# A helical minibinder against a methyltransferase domain

A proline in a loop near the target's N terminus lies against four side chains of the starting binder, a 68-residue helical miniprotein. The target is a methyltransferase domain-containing protein from the TACK group of archaea. Every structure and outcome here is computed, and none is measured.

Target: MEEFYLFLAPYVPSSIPVIEQMLKLAKLKPGEVLFDLGAGDGRAITMAAKVFGARAVGVELREDLAKKALSAIHENNLSNRITIVNDDIFNVNLKSADVVFLYLTTSANEKIRPKLERELKKGTRIVTHDYEIVQWKPIKVENFCENPKIGYPTHTLYLYIIN

Starting binder: GITPAELIEELAAAVDPRDAYLVENVAALRLILRVYERDGGRMSEIDRKDAQLMFFRTSEYTIQQLAQ

Here is the predicted structure of the unmutated complex.
């Protein structure tokens, strides 16, 4: 029952500028592993690999989105750097993550928080778009404006680290 | 009269499934209504903030898609 929040959220992708800012905020380095929990069409994992030189795992429950992400990865010749997992976030082990990328509701974040605490190694960074992890204290909160000249759209980005 | 759930399903039926942003708008309405009904109309502060953010982001996404 409670897992429905993770799987019924509408698909609204993070824009490319927001994704880039989130990965910069997390200080994603070449060779590190990004986990995108709710990967959608794969734009964040694609940027992680192409722009940041990272490896990535995209977890996406919706088969139609997972297939779209997989096609993009093949078209960009990134299959040796990116894995798509068409499964529930709760079925995927997070042990190897260096950075976790989240664009889920606050309620969904609370559902997955115990899993993040149990499975992520110390030093892993978690970056969230709009929705905080209520019980955690962020090490940085950034307000990001996509178009500074007109002052919107604006986004709140939260950075956390596993201690 | 018509219930909110029945109204949302009428809206869903009117959406062309090829209009992905409208499909996602209906999905957001369904989720918001389900949370509202689960708690007997007593949505928590967190759930209300989530609903607001979902509304703003789906609206922005729709505008961005139409501008392309």
């Amino acid at each position: 029952m409670e897992e429905f929040y993770l799987f019924l959220a509408p698909y609204v992708p993070s824009s490319i500028p927001v994704i880039e800012q989130m990965l910069k905020l997390a200080k994603l380095k070449p060779g590190e592993v990004l986990f995108d929990l709710g990967a959608g069409d794969g734009r964040a994992i694609t940027m992680a690999a192409k722009v940041f030189g990272a490896r990535a795992v995209g977890v996406e429950l919706r088969e139609d989105l997972a297939k779209k992400a997989l096609s993009a990865i093949h078209e960009n010749n990134l299959s040796n750097r990116i894995t798509i997992v068409n499964d529930d976030i709760f079925n995927v082990n997070l042990k190897s993550a260096d950075v976790v990328f989240l664009y889920l509701t606050t309620s969904a974040n609370e559902k997955i928080r115990p899993k993040l605490e149990r499975e992520l190694k110390k030093g892993t960074r978690i970056v969230t778009h709009d929705y905080e992890i209520v019980q955690w204290k962020p090490i940085k909160v950034e307000n990001f404006c996509e178009n500074p000249k007109i002052g919107y759209p604006t986004h709140t980005l939260y950075l956390y680290i596993i201690n | 009269g018509i219930t909110p759930a029945e109204l949302i399903e009428e809206l869903a039926a009117a959406v062309d499934p090829r209009d992905a942003y409208l499909v996602e708008n209906v999905a957001a309405l369904r989720l918001i209504l389900r949370v509202y009904e689960r708690d007997g109309g007593r949505m928590s502060e967190i759930d209300r903030k989530d609903a607001q953010l979902m509304f703003f982001r789906t609206s922005e996404y729709t505008i961005q898609q139409l501008a392309q």

Each mutant changes one binder residue and is compared with the parent, the best design so far.

## Helix 3 and the target's polar groups

Is E60R a predicted gain, a loss or neutral? A loss. The binder's E60 only grazes target P153, and the mutant has no reliable pose. Charge reversal may be responsible, but so faint a contact explains little.

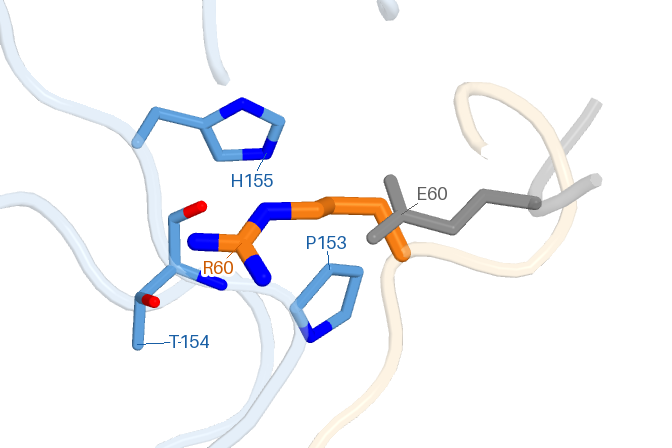
E60R overlaid on the parent's pose near target P153, T154 and H155, with the old side chain gray, the new one orange and the target blue. Dashes in these pictures mark polar contacts in a single prediction; the text goes by what most predictions agree on, which may be fewer bonds.

Should D50F go into affinity maturation? No, it is predicted to undermine binding badly. The binder's D50 packs against target T105, T106 and Y131 and hydrogen-bonds to both backbone and side chain of T106 and S107. A phenyl ring cannot make those bonds, which probably explains why no convincing pose emerges.

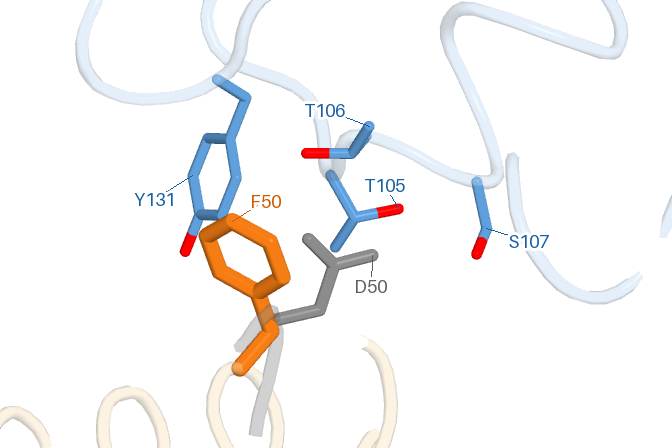
D50F overlaid on the parent's pose, with target T105, T106, S107 and Y131.

## Helix 2 and the target's N-terminal loop

Is E24M a stronger or weaker binder than the parent? Weaker, by prediction. The binder's E24 rests on target P10 and Y11, bonds to the Y11 backbone and forms a salt bridge with R62. Methionine has no charge to offer, and the mutant's placement is uncertain.

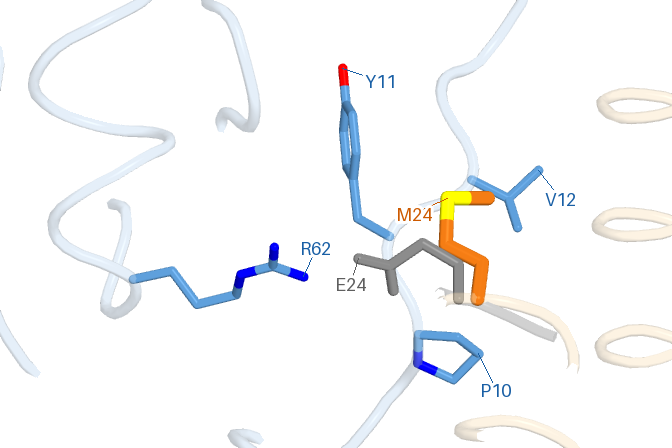
E24M overlaid on the parent's pose, with target P10, Y11, V12 and R62.

Does the binder attach better after E24L? No, in the model it attaches about as before. Leucine merely brushes target Y11, but the binder's A27 and A28 gain contacts with that residue, perhaps compensating. The salt bridge seems dispensable, so its loss alone cannot explain the methionine result.

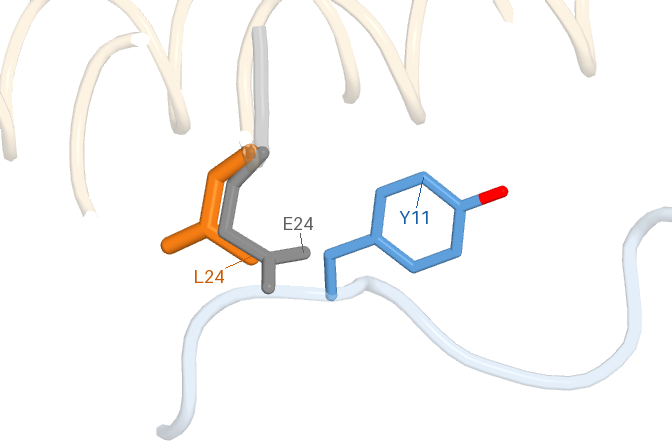
E24L beside target Y11, with the parent overlaid on the new pose.

Does L31Q leave binding unchanged? No, predicted binding rises sharply. Leucine lies on target Y5, whereas glutamine lies on L6 and the pose shifts. The binder's Y21 now meets target V12 and P13, and its N25 bonds to the Y11 backbone, while its E24 and D50 give up some contacts. A polar side chain may suit this loop's available backbone, though the benefit could come from the whole rearrangement. This mutant becomes the parent.

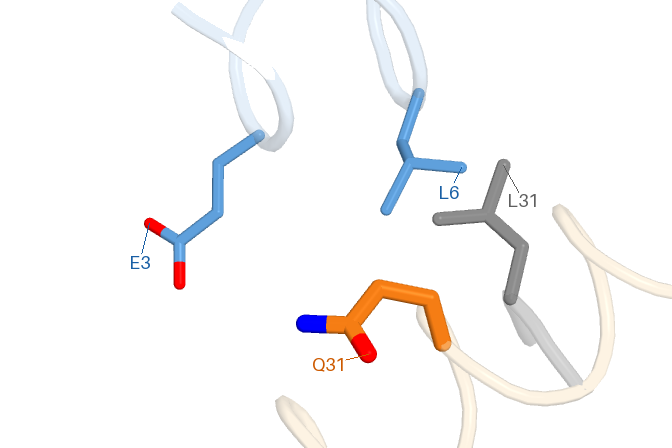
L31Q near target E3 and L6, with the parent overlaid on the new pose.

Is Y21H a gain, a loss or neutral in the model? Neutral. Tyrosine packs on target Y11, V12 and P13 and bonds to D41. In a shifted pose, histidine keeps Y11, touches L65 and bonds to D64. One polar ring apparently substitutes for another by finding different partners. The parent keeps its tyrosine.

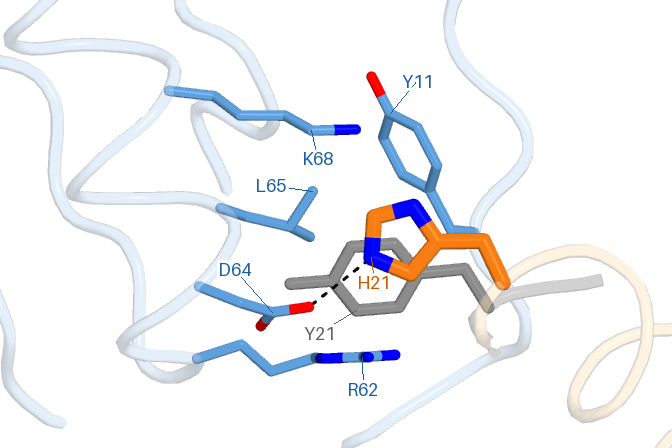
Y21H with target Y11, R62, D64, L65 and K68, the parent overlaid on the new pose.

## Along the face of helix 3

Should L53F be carried forward? No, it is expected to weaken binding. Leucine sits on target Y131, and phenylalanine touches D130 as well. However, the binder loses the salt bridge from its K49 to target E132 and the hydrogen bond from its R57 to target H155. The larger ring may disturb its polar neighbours.

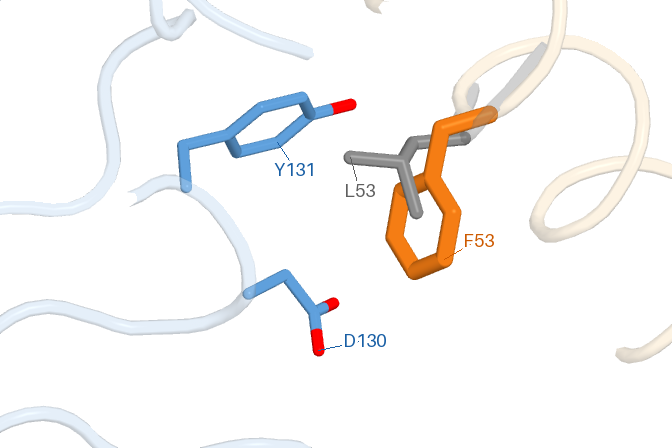
L53F beside target D130 and Y131.

Does E60H bind more strongly or more weakly? More weakly, the model says. In this parent, E60 packs on target P153 and bonds to the backbone and side chain of T154. Histidine loses those bonds and only skims Y152 and P153. Together with the arginine result, this suggests a preference for a carboxylate.

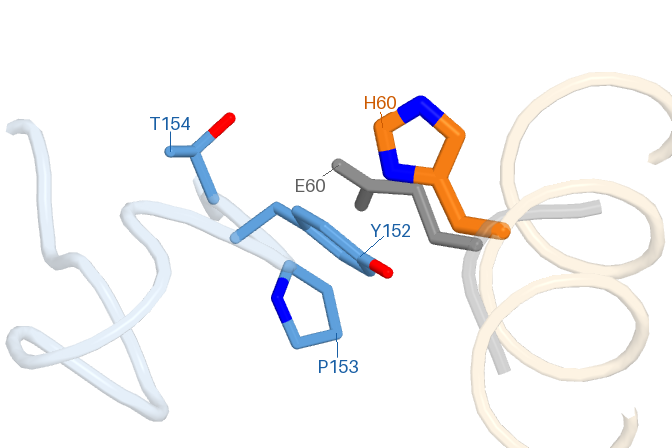
E60H near target Y152, P153 and T154.

Does F56H help the binder attach? Yes, it is predicted to attach better. Phenylalanine hardly reaches target T154, and histidine makes no lasting contact, so direct interactions do not explain the gain. The pose shifts, moving the binder's Y21 from target V12 and P13 to D64, L65 and K68. The parent now carries L31Q/F56H.

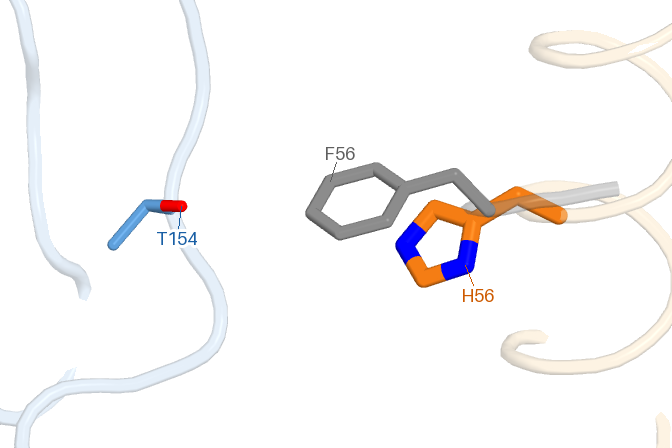
F56H near target T154.

Is binding the same after Y61Q? No, the computed binding drops steeply. Tyrosine covers target V12 and P13, while glutamine reaches only V12, and the binder's Y21 and N25 lose hydrogen bonds. A broad ring probably suits this nonpolar patch better than a flexible amide.

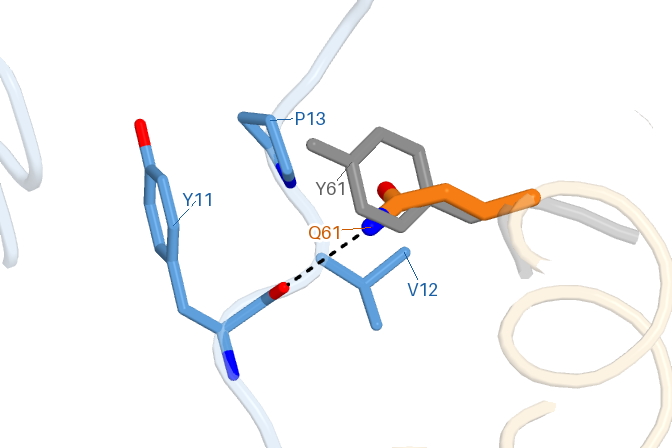
Y61Q with target Y11, V12 and P13.

Gain, loss or neutral: what is predicted for R57Y? A large loss. The binder's R57 forms a salt bridge with target D130, bonds to the T154 backbone, and both bonds to and packs on H155. Tyrosine lacks arginine's charge and multiple hydrogen-bond donors, a likely reason the mutant finds no dependable pose.

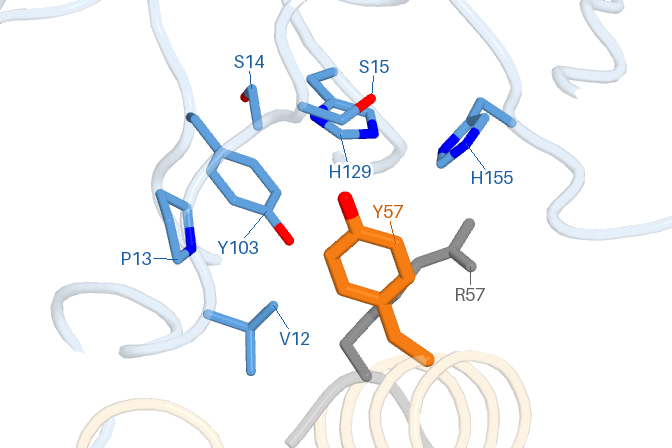
R57Y with target V12, P13, S14, S15, Y103, H129 and H155.

Does D50E belong in the next round? No, it is expected to harm binding severely. Glutamate keeps the charge and the bonds to target T106, but loses aspartate's bonds to S107 and its packing on T105. One extra methylene apparently puts the carboxylate out of register.

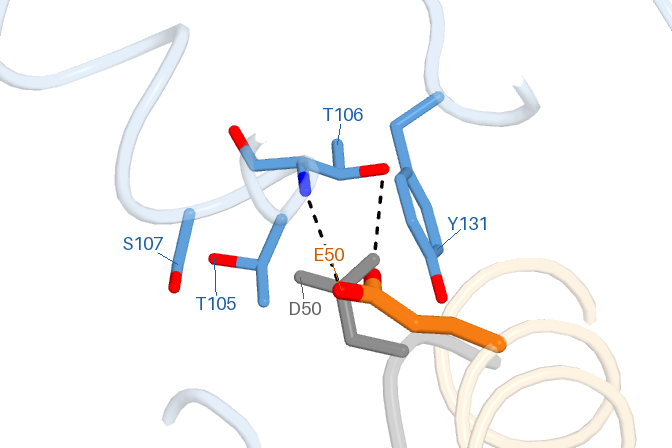
D50E with target T105, T106, S107 and Y131.

On the present parent, is D50F stronger or weaker? Far weaker, again by prediction. Aspartate's bonds to target T106 and S107 are forfeited, and the pose is once more unresolved. The requirement seems to persist despite the changes elsewhere.

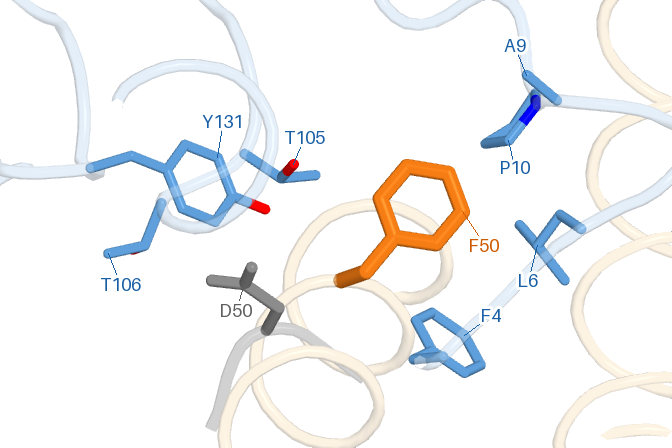
D50F overlaid on the parent's pose, with target F4, L6, A9, P10, T105, T106 and Y131.

Would the binder hold on better with L53V? No, modelled binding stays about level. Valine packs on target D130 and Y131, as leucine does in this parent, although a few helix 2 contacts lapse. A smaller aliphatic group appears sufficient, and the parent stays as it is.

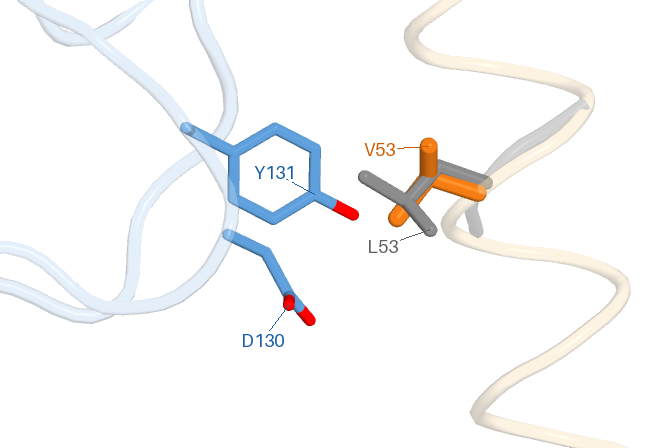
L53V beside target D130 and Y131.

## Where helices 2 and 3 meet the loops

Does E24Y leave binding where it is? No, predicted binding falls a long way. Glutamate here touches target L8 and pairs with R62. Tyrosine instead lies on Y11, V12 and P13, and in the shifted pose the binder's Y21 loses target Y11, D64 and L65. Since leucine is tolerated on the starting design, the ring's bulk is a likelier cause than the missing charge.

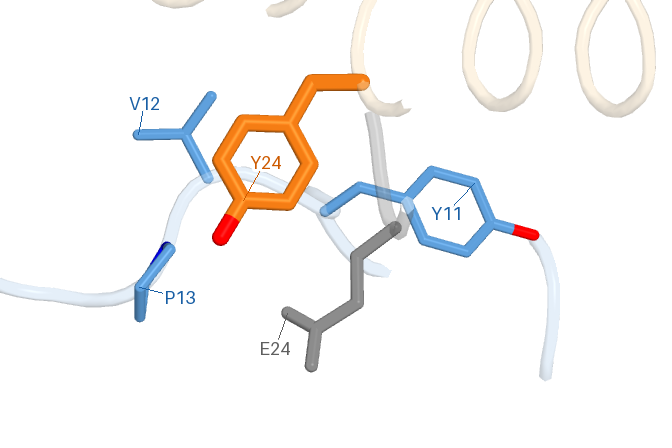
E24Y with target Y11, V12 and P13, the parent overlaid on the new pose.

Does M54Q count as a gain, a loss or neutral? Neutral, as computed. Methionine spans target F4, L6, P10 and T105. Glutamine keeps only T105, and a backbone hydrogen bond to Y131 appears. That bond may offset the lost packing, but the contacts do not fully explain the tolerance. Methionine stays.

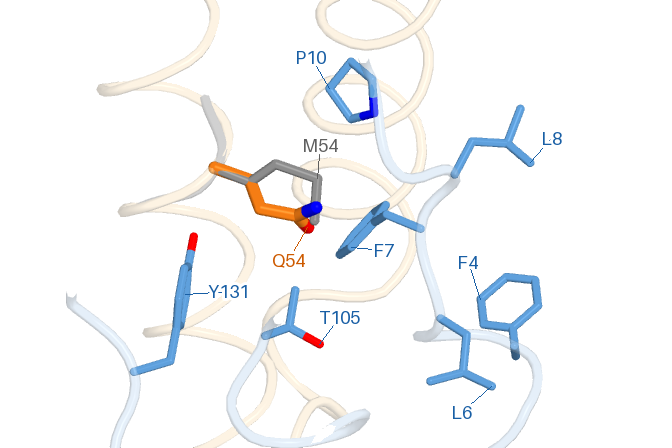
M54Q with target F4, L6, F7, L8, P10, T105 and Y131.

Should L53I go into affinity maturation? It is optional, since predicted binding is unaffected, and the parent keeps leucine. Isoleucine touches the same target residues, D130 and Y131. As with valine, the details of branching seem to matter little.

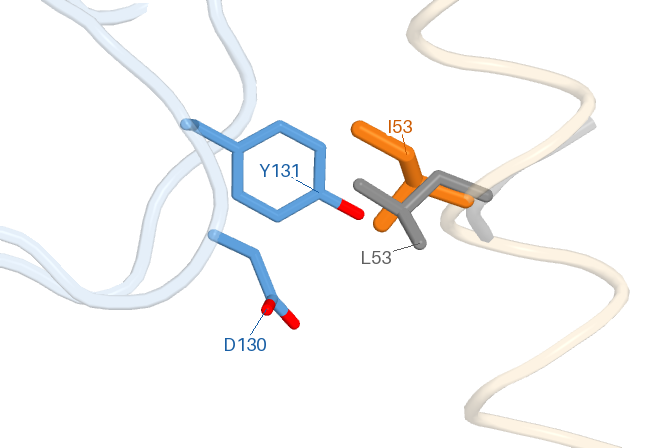
L53I beside target D130 and Y131.

Is Y21Q stronger or weaker than the parent? Weaker, in the model. Tyrosine packs on target Y11, L65 and K68 and bonds to D64, while glutamine retains only Y11. Histidine's neutral result on an earlier parent suggests that a polar ring bridges this loop and helix better than an amide.

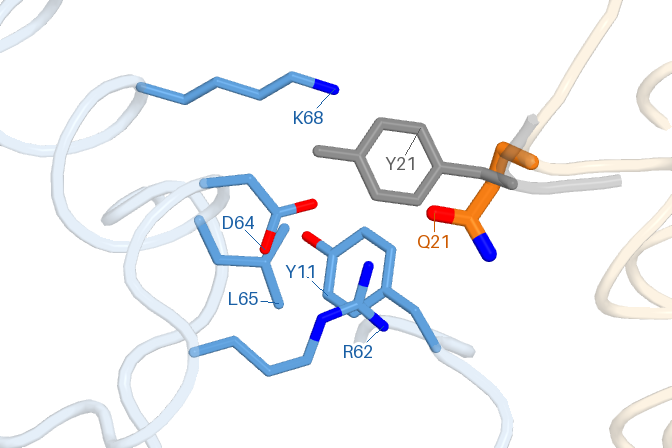
Y21Q with target Y11, R62, D64, L65 and K68.

Does the binder attach better after E24Q? No, it is expected to attach much as before, and the parent stands. Glutamine trades the salt bridge with target R62 for a hydrogen bond, and bonds to the A9 backbone in place of packing on L8. Again, the charge looks unnecessary.

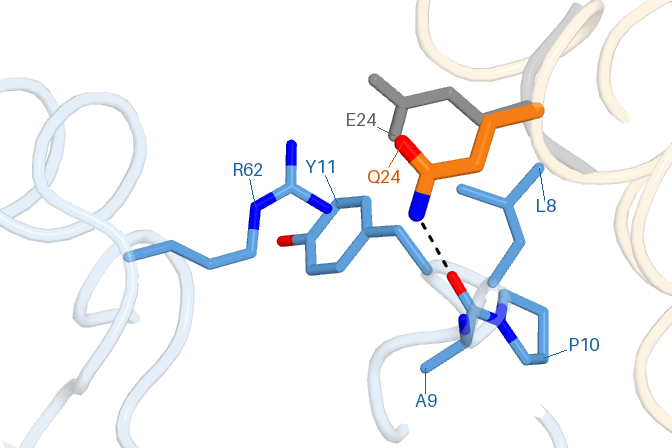
E24Q with target L8, A9, P10, Y11 and R62.

## The whole interface

The best design is L31Q/F56H, predicted to bind far better than the start, with a confidently modelled interface.

Its sequence: GITPAELIEELAAAVDPRDAYLVENVAALRQILRVYERDGGRMSEIDRKDAQLMFHRTSEYTIQQLAQ

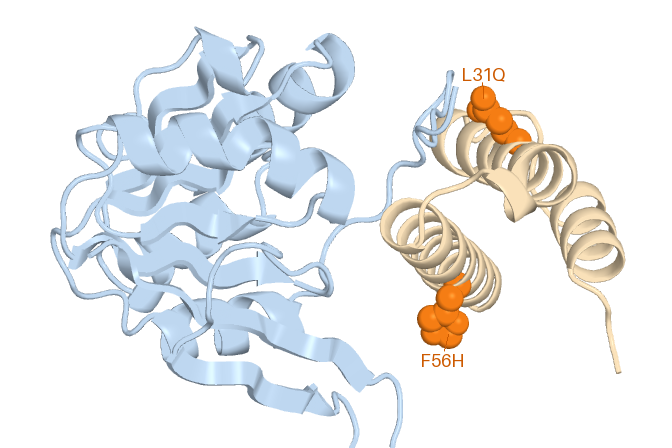
The final complex, with the target pale blue, the binder pale orange and the side chains that differ from the start as orange spheres.

What does this target want from a binder? The predictions favor three anchors on helix 3: a short carboxylate at 50 for target T106 and S107, arginine at 57 for D130, T154 and H155, and tyrosine at 61 over V12 and P13. Around them, they favor an aliphatic residue at 53, glutamate at 60 and, for unclear reasons, histidine over phenylalanine at 56. Position 54 accepts methionine or glutamine.

On helix 2, they favor a polar ring at 21 and glutamine at 31, which in the final model packs on target L6 and F7 and bonds to the backbone of F7 and L8. Position 24 accepts glutamate, glutamine or leucine, but methionine fares worse.

The predictions argue against lengthening the acid at 50, putting glutamine at 21 or 61, using arginine or histidine at 60, and placing large aromatic rings at 24, 50, 53 or 57.